Q: What does the starting design look like, and how does it sit? It is an antibody Fv against the Hypervirulence associated protein TUDOR domain-containing protein from Dikarya.

The target sequence, possibly a single domain, is: MCDNKVTDKHENVINPGDYVGTKIRGGMHEGHVEEIIMDQKRAEEVAVKNPPKVRFKNKNGKMVAHNPSTLEINDTQ

The starting design is: VH: QVQLVQSGAEVKKPGASVKVSCKASGYTFTSYLMHWVRQAPGQGLEWMGRINPKNGIAKYAPRLQDRVTMTRDTSTSTVYMELSSLRSEDTAVYYCARVQKYSGMAYWGQGTTVTVSS VL: DVVMTQSPLSLPVTLGQPASISCKSSQSLLRPWGDNALHWFQQRPGQSPRRLIYKASNRDSGVPDRFSGSGSGTDFTLKISRVEAEDVGVYYCMQSLKIPKTFGQGTRLEIK

A: All structures and outcomes here are computed rather than measured, so read every effect on binding as a prediction. HC and LC mark the antibody's heavy and light chains, each numbered sequentially.

In CDR-L1, LC W33 lies against target Y19, V20, G21, M28, E30, E72 and N74, with LC R31 and P32 alongside. CDR-L3 meets target H10 and N12, and LC K101 forms a salt bridge with target D75. In CDR-H2, HC R50 pairs with target D18 and D75, and HC K59 with target D18.

Q: What happens in the first step, LC W33F?

A: The design ranks far worse. Tryptophan covers a broad patch of the target's strands and hydrogen-bonds to target E30, whereas with phenylalanine the complex cannot be placed reliably. The smaller ring and missing indole NH are plausible causes.

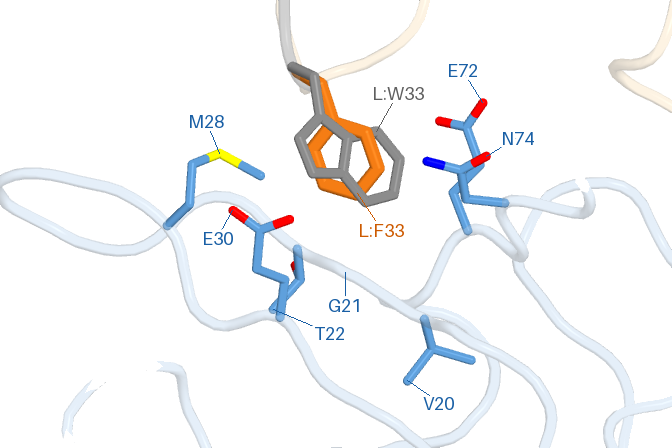
LC W33F is shown near target G21, M28, E30 and E72, with the old side chain gray, the new one orange and target residues blue. Here and below, any dashes link polar atoms that lie close in one sampled model; the text follows the consensus of the predictions, so the two can differ.

Q: What about HC L33V, in CDR-H1?

A: Predicted affinity is lower. Leucine rests against target D75, while valine makes no lasting contact. Branching close to the backbone may leave it unable to reach that loop.

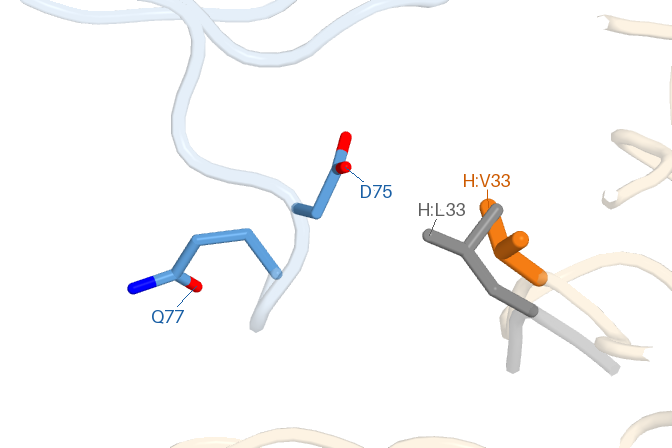
HC L33V is shown with target D75 and Q77.

Q: How does LC L97E fare in CDR-L3?

A: The modelled interface deteriorates sharply. Leucine leans on target H10 while its backbone hydrogen-bonds to target N12. Glutamate yields no dependable pose, perhaps because a charged group is a poor substitute for nonpolar packing.

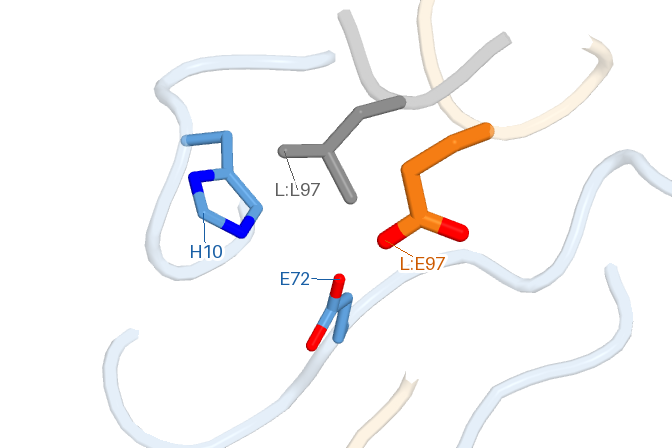
LC L97E appears beside target H10 and E72.

Q: And LC L97A?

A: This also ranks far worse, again without a reliable pose. Alanine adds no charge, so the two edits together suggest that leucine's bulk against target H10 matters.

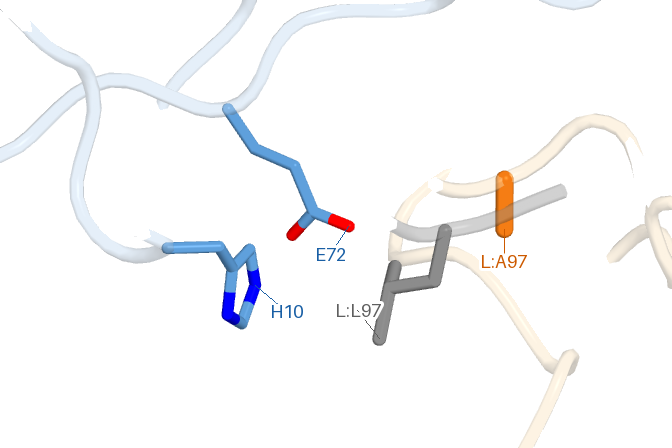
LC L97A appears beside target H10 and E72.

Q: What does LC K101Q do in the same loop?

A: It is predicted to bind more tightly, and this becomes the best design so far. Lysine's packing and salt bridge with target D75 give way to a glancing contact. Elsewhere, LC R31 trades its hydrogen bond to target N74 for a salt bridge with E72 and a bond to the I73 backbone. LC P32 loses target M28, and LC W33 loses target Y19.

These contacts do not clearly explain the gain. Target D75 already has HC R50 as a partner, so a neutral amide may be cheaper to bury than another charge.

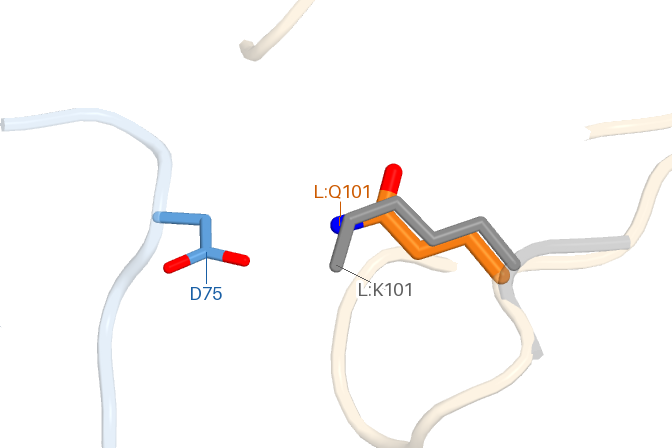
LC K101Q is shown with target D75.

Q: With LC K101Q carried forward, what comes of HC S103T in CDR-H3?

A: It ranks worse and is dropped. Serine only grazes target T76, whereas threonine forms a backbone-to-backbone hydrogen bond with it. LC P32 also gains packing with target M28, and LC W33 with target Y19 and V20. The added contacts leave the decline unexplained.

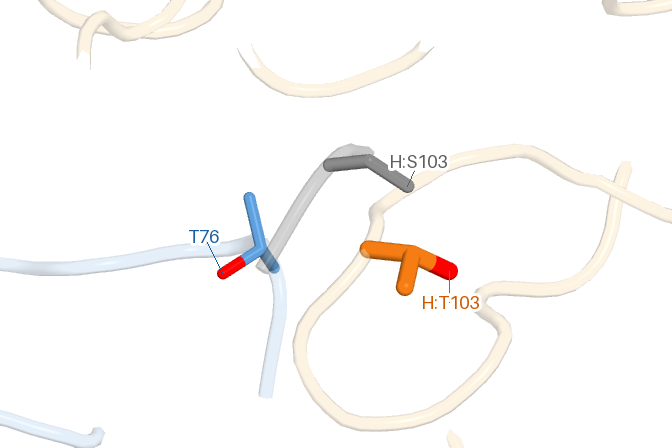
HC S103T is shown with target T76.

Q: How about LC K98Q, in CDR-L3?

A: The design is predicted to bind more weakly. A salt bridge to target E11 is replaced by a hydrogen bond to the target's H10 backbone. Positive charge seems useful beside this acidic residue, and the lysine stays.

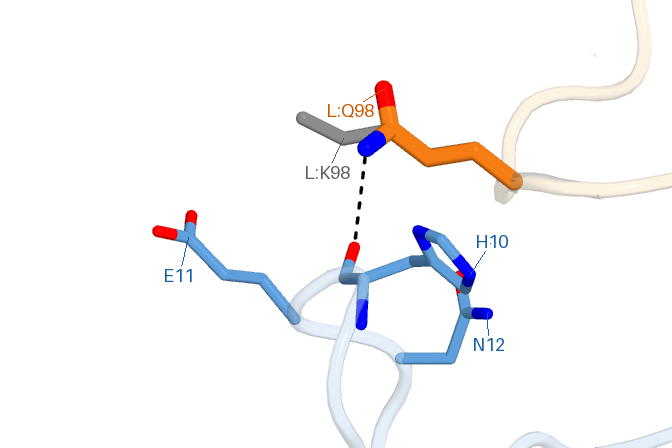
LC K98Q appears with target H10, E11 and N12.

Q: What follows from LC P32A, in CDR-L1?

A: The modelled interface improves, and the edit joins LC K101Q in the best design so far. Proline sits against target K23 and E72; alanine instead meets target M28 and hydrogen-bonds to E72 through its backbone. Proline has no backbone NH, so replacing it plausibly supplies a donor for that bond.

Nearby, LC W33 gains packing with target V20 and a hydrogen bond to E30. LC R31 returns to target N74, giving up its bonds to E72 and I73.

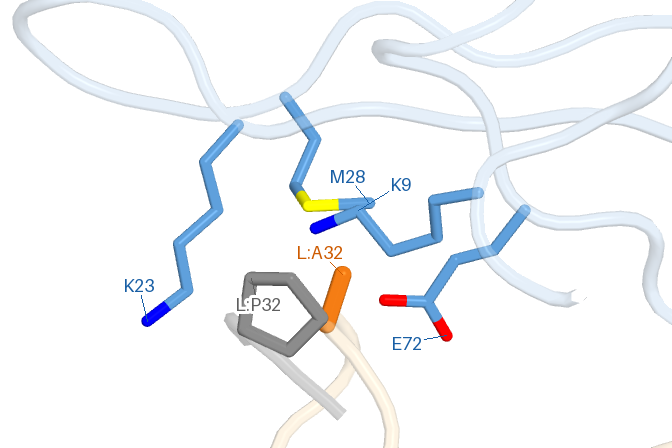
LC P32A is shown among target K9, K23, M28 and E72.

Q: And the CDR-L3 proline edit, LC P100Q?

A: Predicted affinity is lower, so proline stays. Neither residue holds a target contact, but LC L97 loses its backbone bond to target N12 and LC K98 its salt bridge with target E11, although LC R31 gains a bond to target T76. This proline may shape the loop for its neighbours.

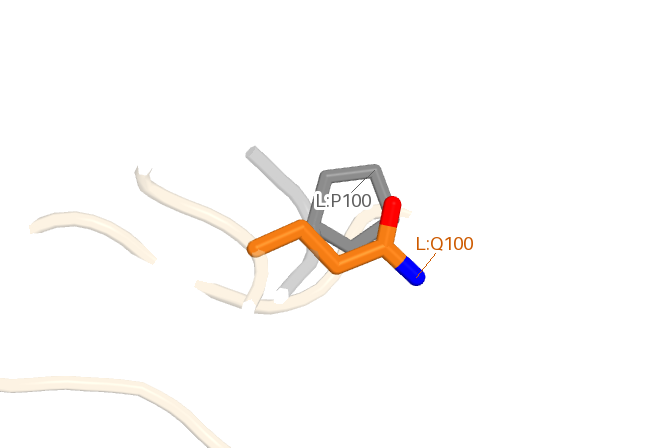
LC P100Q is shown with no target residue near enough to draw.

Q: What is the effect of LC R31G?

A: The ranking is about the same, and the edit is not kept. Arginine's hydrogen bond to target N74 disappears, and glycine merely brushes target E72. LC A32 and L97 settle against target E72, perhaps compensating, while LC A32 leaves target M28.

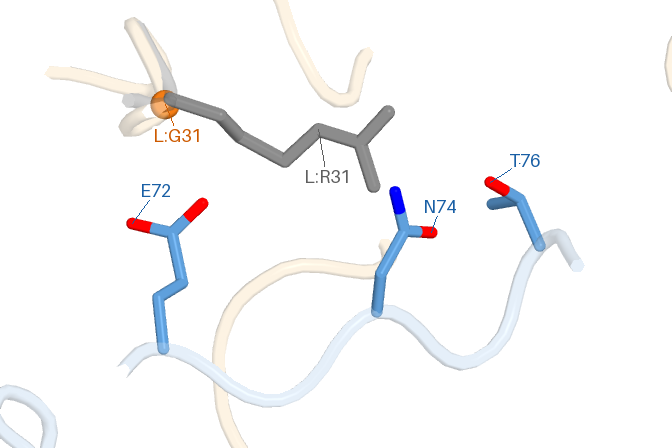
LC R31G appears with target E72, N74 and T76.

Q: What does HC S103T do now that LC P32A is present?

A: Predicted affinity is essentially unchanged, so serine remains. Its faint contact with target T76 is lost, and threonine makes no backbone bond this time. An edit's effect can evidently depend on the surrounding design.

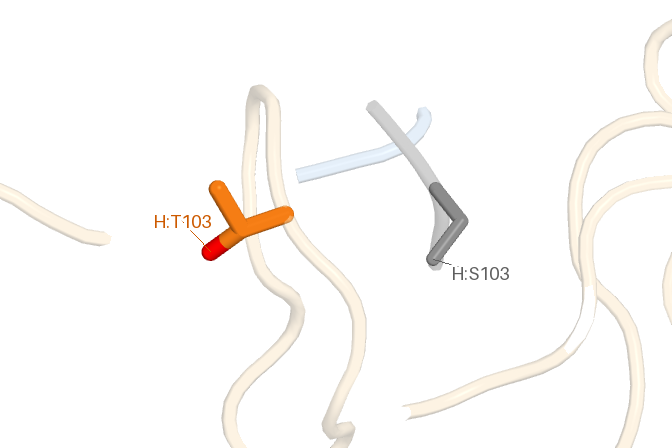
HC S103T is shown with the old binder laid onto the new pose and no target residue near enough to draw.

Q: And its neighbour, HC Y102P?

A: It ranks about level and is left out. Tyrosine only skims target T76 and proline has no stable contact, suggesting that the aromatic ring contributes little.

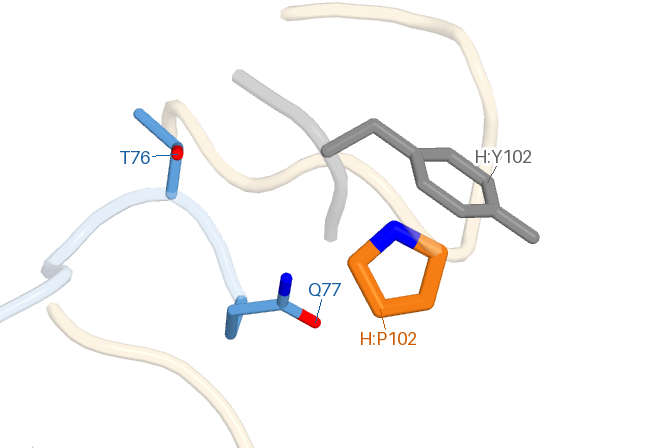
HC Y102P appears near target T76 and Q77, with the old binder laid onto the new pose.

Q: Back in CDR-L1, how does LC A32T compare?

A: The modelled interface holds steady, and alanine is retained. Threonine keeps the packing with target M28 and the backbone bond to E72, adding contact with target T22 and K23 and another hydrogen bond to E72. The shared backbone bond may matter more than these extras.

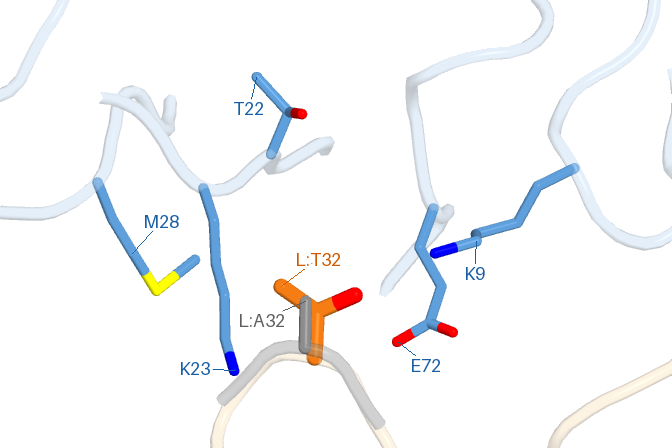
LC A32T is shown among target K9, T22, K23, M28 and E72.

Q: What about HC Q100M, in CDR-H3?

A: The ranking hardly moves, so glutamine stays. It just reaches target T76, while methionine finds no steady partner. LC R31 gains a hydrogen bond to target T76 without evident benefit.

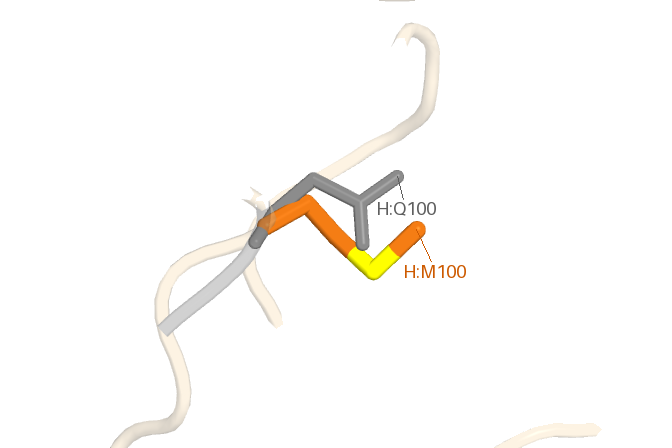
HC Q100M is shown with no target residue within drawing range.

Q: How does HC L33N turn out?

A: It is predicted to bind about as tightly and is not adopted. Leucine's packing against target D75 becomes light contact with D75 and Q77. Unlike valine, asparagine branches at the same atom as leucine, so shape may count for more than hydrophobicity here.

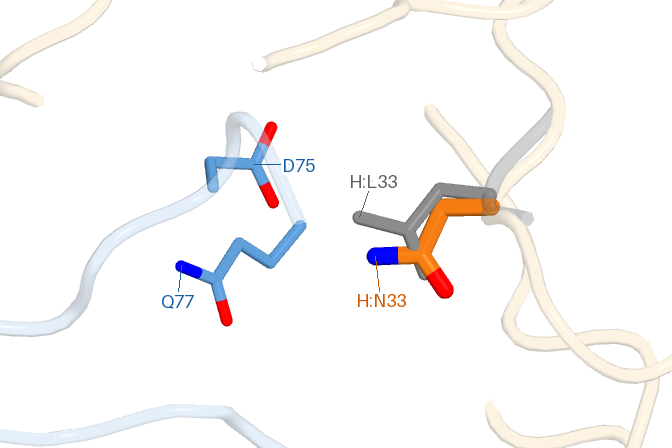
HC L33N appears with target D75 and Q77.

Q: What happens with HC V99K, in CDR-H3?

A: Predicted affinity stays similar, and valine remains. Valine lies against target T76, whereas lysine only grazes target D75. The added charge forms no salt bridge despite the nearby acid.

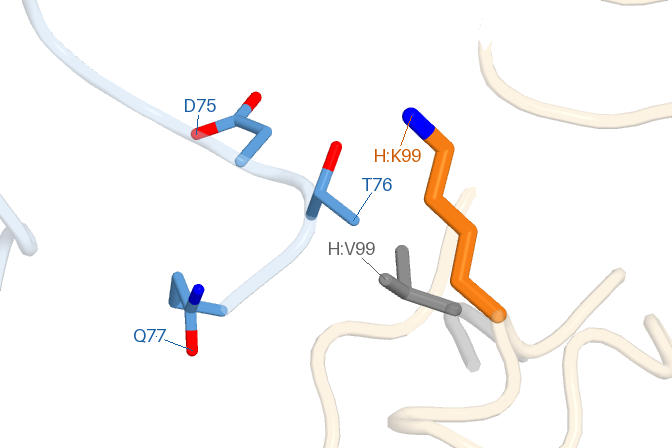
HC V99K is shown with target D75, T76 and Q77.

Q: And HC Y32L, in CDR-H1?

A: This step ranks much the same and is not carried forward. Neither side chain engages the target consistently, which fits a peripheral position.

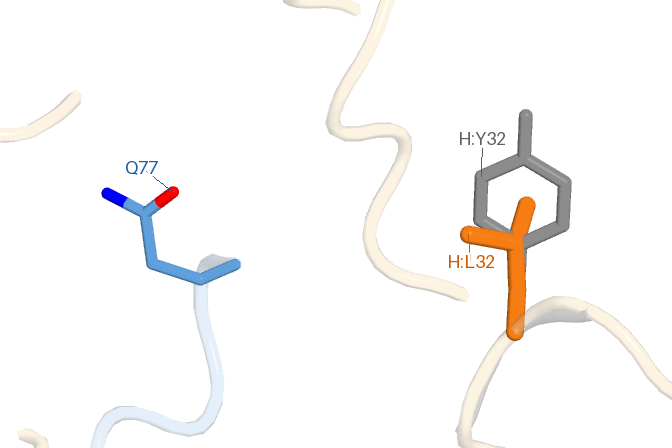
HC Y32L appears near target Q77.

Q: Which design is best overall?

A: The one carrying LC P32A and LC K101Q. It ranks far better than the start, and its interface is predicted with confidence.

Its sequence is: VH: QVQLVQSGAEVKKPGASVKVSCKASGYTFTSYLMHWVRQAPGQGLEWMGRINPKNGIAKYAPRLQDRVTMTRDTSTSTVYMELSSLRSEDTAVYYCARVQKYSGMAYWGQGTTVTVSS VL: DVVMTQSPLSLPVTLGQPASISCKSSQSLLRAWGDNALHWFQQRPGQSPRRLIYKASNRDSGVPDRFSGSGSGTDFTLKISRVEAEDVGVYYCMQSLKIPQTFGQGTRLEIK

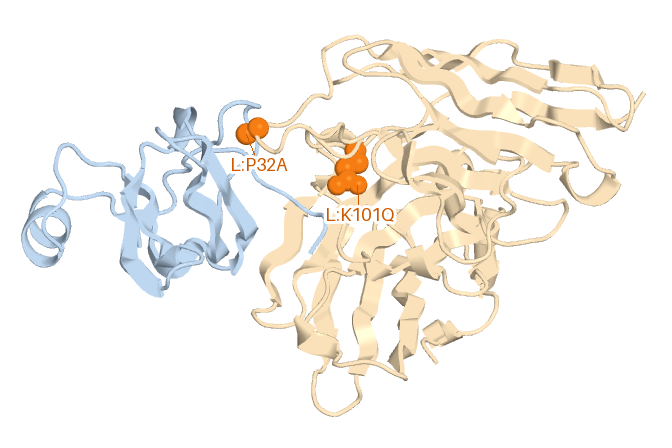
The whole final complex shows the target in pale blue, the binder in pale orange and the side chains of LC P32A and LC K101Q as orange spheres.

Q: What does this target want from a binder?

A: The predictions favor tryptophan at LC 33, spread over the target's strands and bonded to E30, and a bulky nonpolar leucine at LC 97 against target H10. They favor lysine at LC 98 for target E11, but neutral glutamine at LC 101. Proline depends on its setting: it is preferred at LC 100, while LC 32 does better with alanine or threonine, whose backbone can bond to target E72.

HC R50 and K59 keep their salt bridges to the target's aspartates, though no edit tests them. The sampled CDR-H3 positions and LC R31 mostly tolerate change without gain. The predictions argue against shrinking LC W33, putting a small or acidic residue at LC 97 or valine at HC 33, and assuming that extra contacts mean a better design.